Side-chain preferences of a minibinder against a TusA family sulfurtransferase

The surface that the binder covers on its target, a TusA family sulfurtransferase from Bacillota, is one face of a helix, the loops at either end of it and part of the N-terminal strand. Methionines make the middle of this face greasy, with a glutamate toward one end and a lysine toward the other. All structures and binding effects described here are computed, not measured.

Target sequence: MREIDARGLSCPEPVMQVNMALKAFPGEELKILVSEAHSYHNVEDLLKDKKIAYEGKELEEHYEIIARP

Starting binder sequence: SREREADAIIRLAERAPALYQRILRARREGSPDYPRLVDELAGAQRELNRLKRRSPRAEEEARRRVAENTPVLIFIAAGEEDQELFIDSLRAQ

Backbone model:
């Protein structure tokens, strides 16, 4: 599992980072960290558009998404 | 020479994680250094793309050698267009 820390980035940068990671690590599971709810939803939308299975959760200080390409 | 070219790619890419963190800190704090730091990242990306174009085999070797270093590998592996869009977003902030 490869961790992609997009915390501290502003829209649309977290989605850009996730897209770059998907290309750099084809087929690898990604643990994606974002700070803001709208970044979380935008990453979900990217993954849905690409037909990538994922599980997301809100944690105390940030959001986490596990993407399983 | 492929080994030497891969070394150059890696040395350049290894600067990216710290520079990236400095950029994020500068934005958060409103530092006047922010535009200069973003330009430094853009310059590093341009030079890296130049090296990658000269030797696709050196890029391949560099990727293998840094495979366990996610931030460095992303900087090497990122497409030129994707990186330009990312830099444009940073400048727009």
């Amino acid at each position: 599992m490869r961790e992609i820390d997009a915390r501290g980035l502003s829209c649309p940068e977290p989605v850009m980072q996730v897209n770059m990671a998907l290309k750099a690590f084809p087929g690898e599971e990604l643990k994606i960290l974002v700070s803001e709810a709208h970044s979380y939803h935008n990453v979900e939308d990217l993954l849905k558009d690409k037909k990538i299975a994922y599980e997301g959760k809100e944690l105390e200080e940030h959001y986490e998404i596990i993407a399983r390409p | 020479s492929r080994e030497r070219e891969a070394d150059a790619i890696i040395r350049l890419a290894e600067r990216a994680p710290a520079l990236y963190q400095r950029i994020l800190r500068a934005r958060r704090e409103g530092s006047p250094d922010y535009p200069r730091l973003v330009d430094e990242l853009a310059g590093a990306q341009r030079e890296l793309n130049r090296l990658k174009r000269r030797s696709p085999r050196a890029e391949e070797e560099a990727r293998r050698r840094v495979a366990e270093n996610t931030p460095v590998l992303i900087f090497i592996a990122a497409g030129e267009e994707d990186q330009e869009l990312f830099i444009d977003s940073l400048r727009a902030q």

The binder's fifth helix lies along this face, where F86 rests against target E13, M16, Q17 and M20. Binder S89 hydrogen-bonds to E13 and touches M16, while D82 meets M20 and forms a salt bridge with K23. From the fourth helix and adjoining loops, T70, L73 and I74 surround target F25, A77 meets A24, A78 meets M20, and T70 and the A67 backbone hydrogen-bond to R2. In the first helix, Y20 touches target L9 and R27 pairs with E13.

All substitutions are in the binder. Each mutant is built on and compared with the reference, the best design up to that point, and its substitutions are kept only if it replaces that reference.

With F86W/L90W, predicted binding drops. W86 covers the same target residues as the phenylalanine, W90 turns a marginal contact with E13 into packing and a hydrogen bond, and binder L24 reaches target L9. Binder S89, however, loses its hydrogen bond to E13, so the bulky indoles may disturb an existing fit.

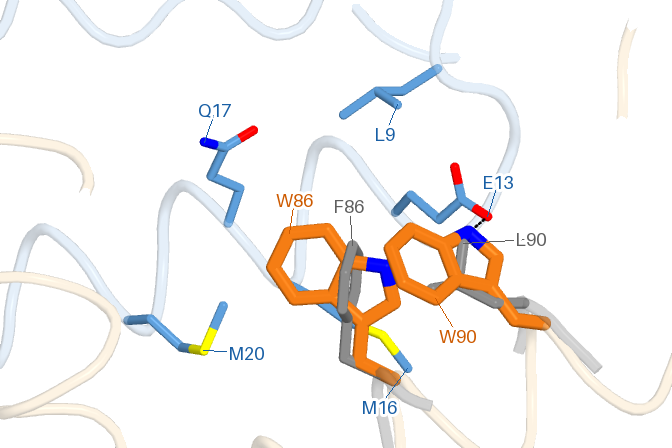
F86W/L90W beside target L9, E13, M16, Q17 and M20, with old side chains in gray, new ones in orange and target residues in blue. Dashes in these pictures mark polar contacts in a single prediction; the discussion ignores those that don't recur across predictions.

Y20A/F86V weakens modelled binding. A20 touches target C11 instead of L9, which binder L24 takes up. V86 reaches only P12 and M16, while binder R27 and S89 lose their bonds to E13 and S89 leaves M16. The smaller side chains probably loosen this end of the interface.

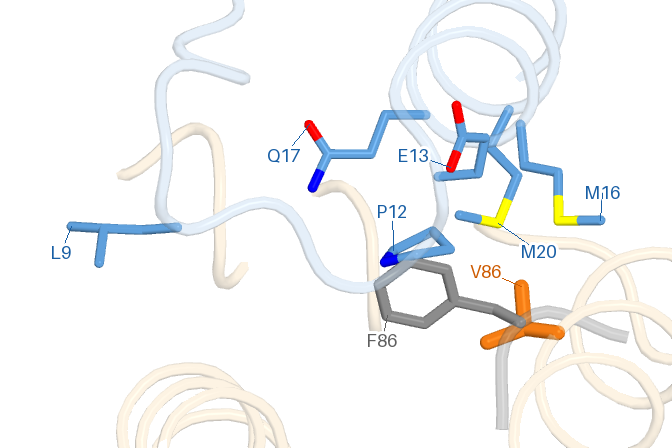
F86V with target L9, P12, E13, M16, Q17 and M20.

The prediction for E68Q/D82I is a loss. Residue 68 only grazes target R2 in either form. I82 lies against M16, N19 and M20 but cannot form the salt bridge to K23, which suggests that added hydrophobic contact is a poor exchange for that charge pair.

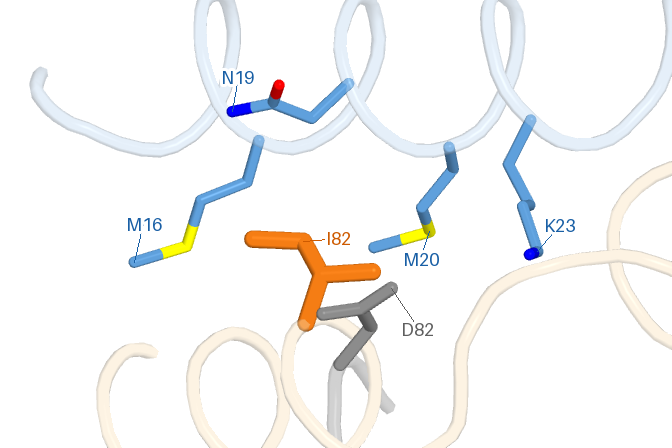
D82I with target M16, N19, M20 and K23.

The binder with N49E/S89L is predicted to fall far short of the reference. No reliable complex emerges, so its contacts cannot be read. N49 has no stable contact with the target, whereas S89 donates a hydrogen bond to E13. Leucine cannot do so, making it the likelier cause.

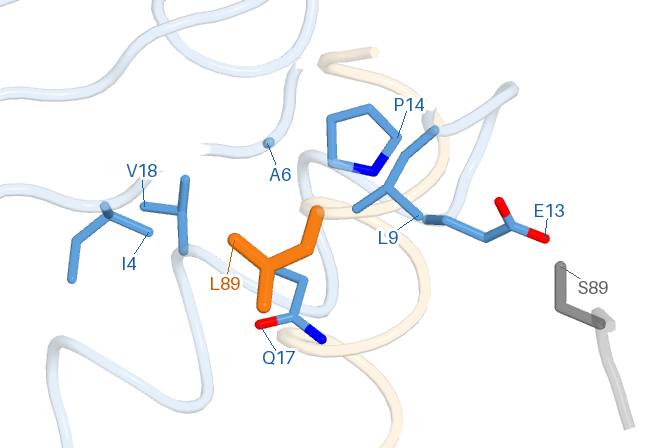
S89L laid onto the reference pose, with target I4, A6, L9, E13, P14, Q17 and V18.

With L85W/F86R, computed binding holds about steady, and the reference stays. W85 presses against target M16, which the leucine only brushed, while R86 retains just M20. Binder I74 gains M20 and A21, D82 gains a hydrogen bond to N19, and S89 loses its bond to E13. Contacts elsewhere can apparently compensate for losing the phenyl ring.

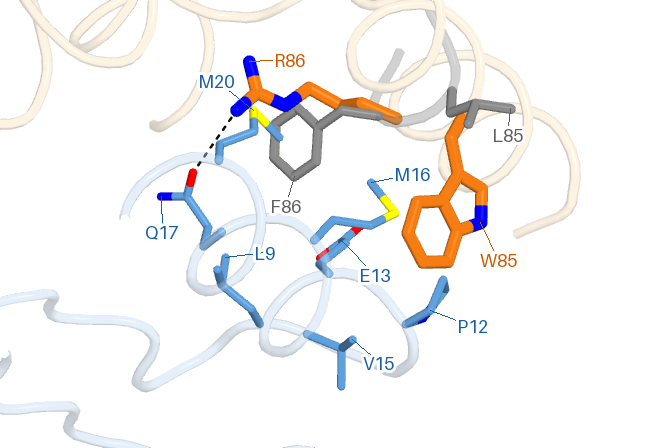
L85W/F86R with target L9, P12, E13, V15, M16, Q17 and M20.

D82G/S89N/L90E sharply weakens predicted binding, leaving the binder without a dependable placement. Glycine removes the partner of target K23 and may destabilize the helix, asparagine alters the donor to E13, and E90 brings a negative charge near that same glutamate. Any of these could contribute.

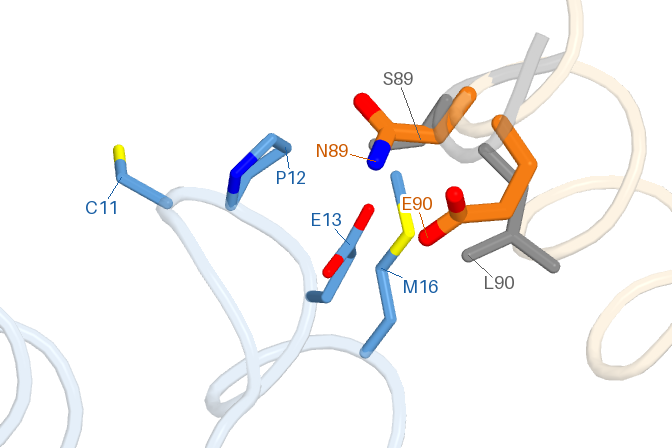
S89N/L90E laid onto the reference pose, with target C11, P12, E13 and M16.

For A67G/L73V/F86P, the computed result is a large loss, with no trustworthy bound structure. Glycine may loosen the loop that binds target R2, and valine shortens a side chain facing F25. Proline removes the ring over M16 and M20 and, lacking an amide hydrogen, probably distorts the fifth helix.

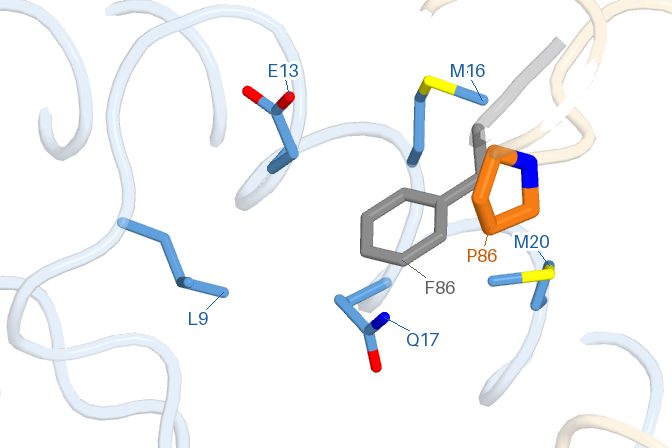
F86P with target L9, E13, M16, Q17 and M20.

The D82G/F86L binder is expected to do far worse than the reference, and its position on the target is unresolved. Leucine remains hydrophobic but lacks the flat face of phenylalanine, and glycine again gives up the bridge to target K23. Changing both neighbouring helical turns plausibly leaves too little to hold the methionine patch.

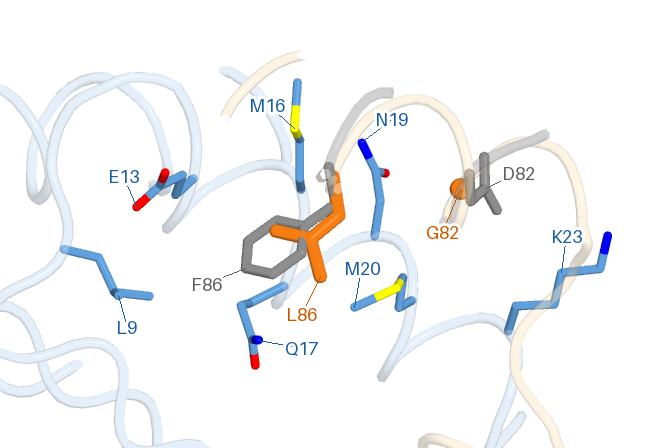
D82G/F86L with target L9, E13, M16, Q17, N19, M20 and K23.

With N49Q/L85A, predicted binding rises, and this mutant becomes the reference. Residue 49 still makes no lasting target contact, and A85 skims M16 as the leucine did, so contacts do not explain the gain. Both new residues suit helices well and might stabilize the fold.

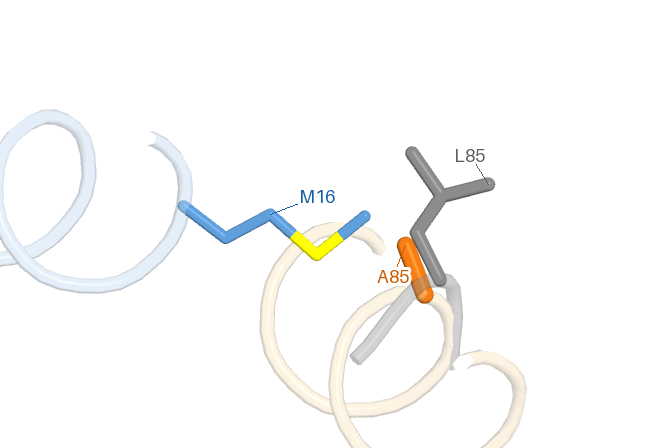
L85A beside target M16.

F86V/Q93I weakens computed binding. In the new reference, F86 spans target L9, E13, M16, Q17 and M20, whereas valine keeps only the methionines. I93 loses the glutamine's faint contacts with S10, C11 and E13, and the bond from binder S89 to E13 disappears. As before, valine seems too small to cover this site.

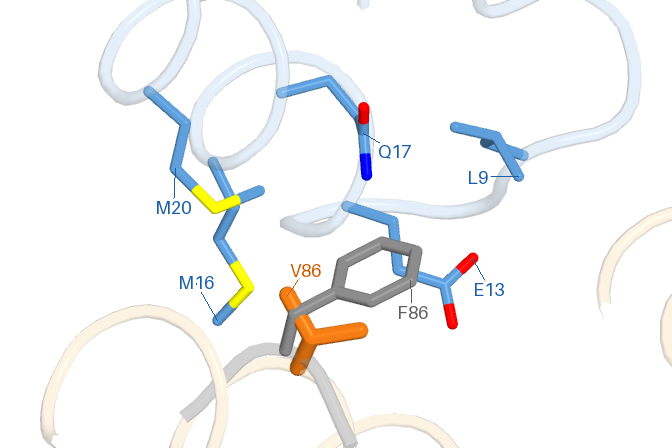
F86V with target L9, E13, M16, Q17 and M20.

The prediction for D33E/G43A is essentially no change, and the pair is not kept. Both positions lie in the second helix and make no persistent target contact before or after. Binder Q83 newly touches target M20, without evident benefit.

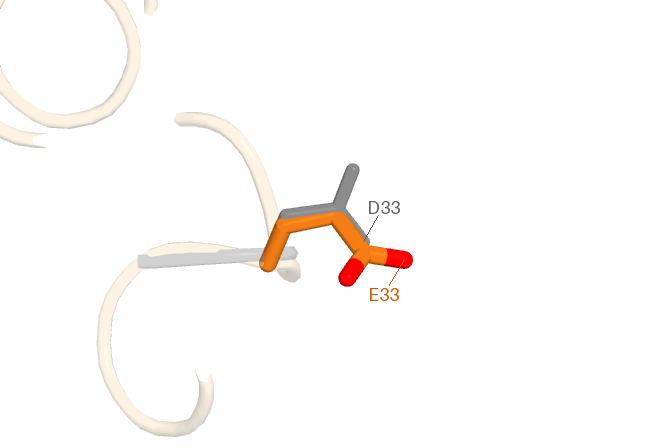
D33E, with no target residue close enough to be drawn.

The binder with P17A/G79D/S89H outperforms the reference in the model and replaces it. H89 keeps the hydrogen bond to target E13 and the contact with M16, and extends to P12. D79 sits loosely near K23, binder D82 adds packing against that lysine, and F86 lets go of L9. A17, like the proline, stays off the target. Histidine's combination of a donor and a ring is a plausible source of the gain, although it is never tested alone.

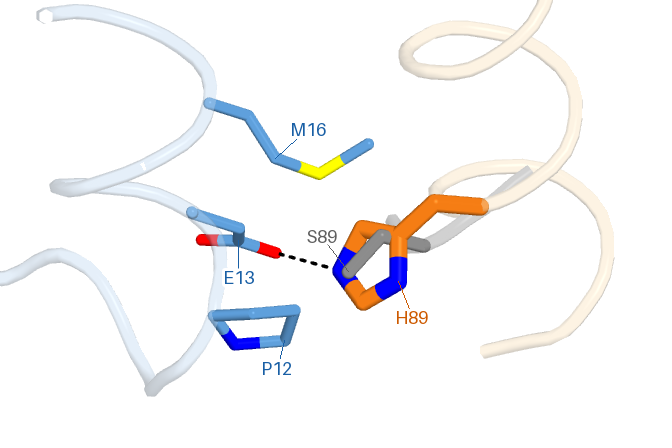
S89H with target P12, E13 and M16.

With Y20S/R27E/A78G, modelled binding drops steeply. E27 replaces the salt bridge to target E13 with a close approach of like charges. S20 loses the tyrosine's light contacts with L9 and Q17, and G78 leaves M20 and merely brushes A24. Repulsion is the most obvious explanation, though the lost packing may add to it.

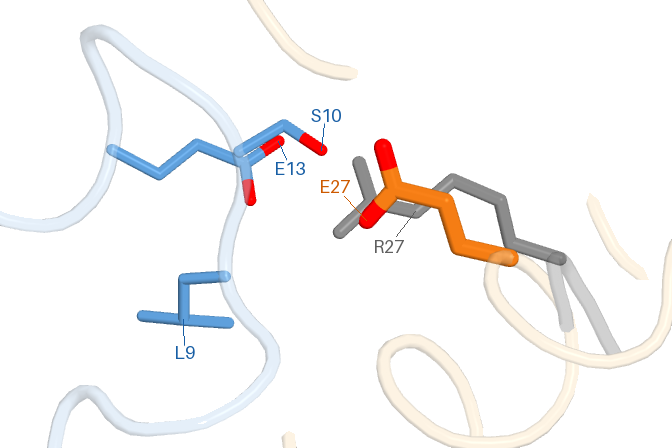
R27E with target L9, S10 and E13.

F75H strengthens predicted binding and is carried into the reference. Neither side chain at this fourth-helix position contacts the target consistently. Nearby, binder I74 gains target A21 while A77 eases away from A24. The effect appears indirect, perhaps a small reseating of the helix.

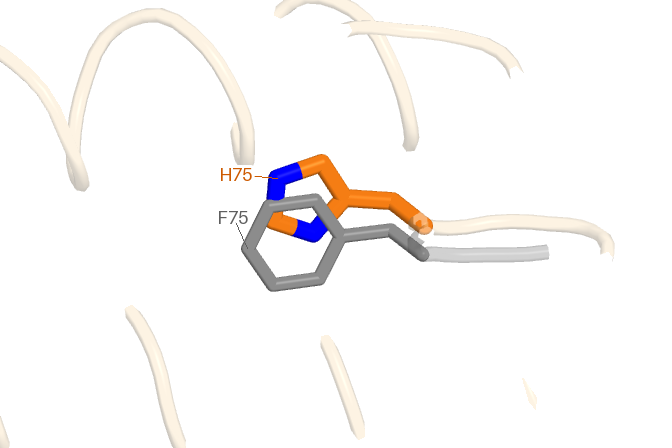
F75H, with no target residue near enough to be shown.

The computed outcome of A67D is a loss. The aspartate keeps the backbone hydrogen bond to target R2 and adds a salt bridge to it, and binder A77 regains A24. These contacts do not explain the decline. An exposed ion pair may fail to repay the cost of shedding water or adjusting the loop.

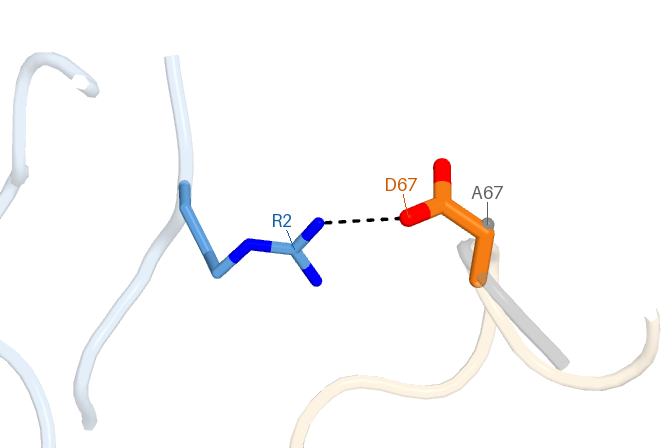
A67D beside target R2.

The R27A/D79N/D82N binder is predicted to bind far less well than the reference, with no credible docked arrangement. It lacks the arginine that pairs with target E13 and both carboxylates near K23. Since asparagine preserves the size of aspartate, lost charge pairing is a likely cause, though the two sites cannot be separated.

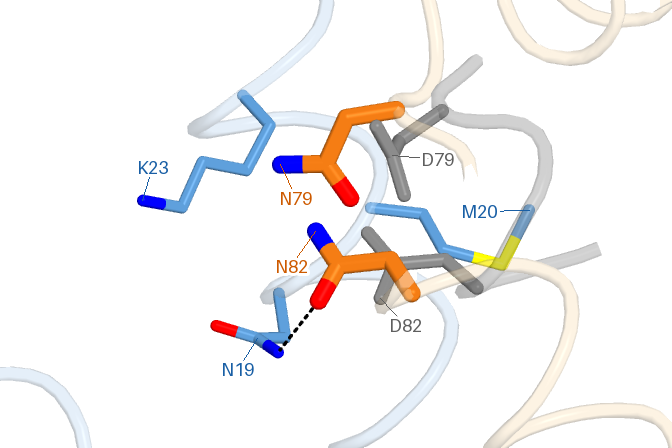
D79N/D82N with target N19, M20 and K23.

With A77G/F86L, predicted binding falls. Residue 77 remains peripheral, skirting target K23 and A24 instead of A24 and F25. L86 only grazes M16 and M20, where F86 sat firmly against E13 and M16. New hydrogen bonds from binder Y20 to Q17, R63 to the A24 backbone and D82 to N19 evidently do not offset the looser packing or the flexibility of glycine.

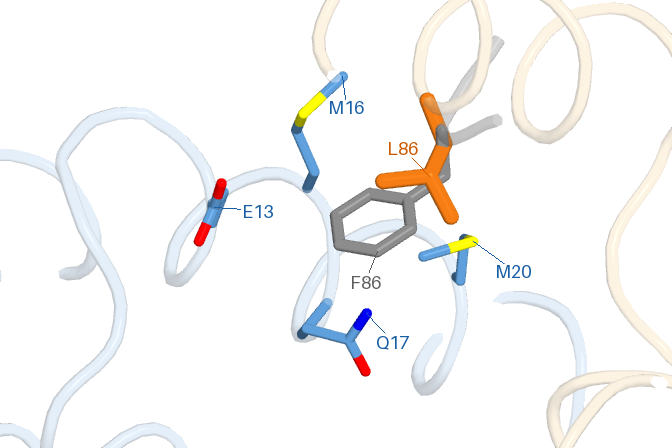
F86L with target E13, M16, Q17 and M20.

The best design is therefore the F75H mutant, which carries P17A/N49Q/F75H/G79D/L85A/S89H relative to the start. It is predicted to bind far better than the starting design, and its interface is modelled with confidence.

Final binder sequence: SREREADAIIRLAERAAALYQRILRARREGSPDYPRLVDELAGAQRELQRLKRRSPRAEEEARRRVAENTPVLIHIAADEEDQEAFIDHLRAQ

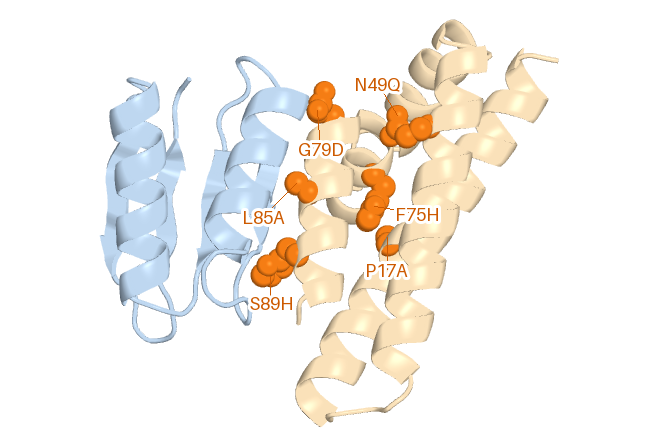
The final complex, with the target in pale blue, the binder in pale orange and side chains that differ from the start as orange spheres.

The predictions favor a binder that covers the methionine patch and complements the charges on either side. Target E13 is best served by arginine at binder position 27 and a hydrogen-bond donor at 89, where histidine also covers P12 and M16. Target K23 calls for aspartate at 82, which also lies against M20; every mutant replacing it fares worse, though always alongside other substitutions. Between them, phenylalanine at 86 is the preferred cover for E13 and M16, with arginine breaking even only in the company of W85.

Around this core, the favored design keeps hydrophobic L24 against target L9, L73 and I74 against F25, I74 also against A21, and A78 against M20. T70 and the A67 backbone hydrogen-bond to R2. Positions with little or no target contact also matter, with histidine favored at 75 and Q49 and A85 favored as a pair.

The predictions argue against acidic residues near target E13, loss of the salt bridges to E13 and K23, valine or leucine at 86, and glycine or proline at interface positions, although this evidence comes from combined substitutions. They also give no reason to add contacts for their own sake, since neither the tryptophan pair at 86 and 90 nor the extra salt bridge from position 67 improves predicted binding.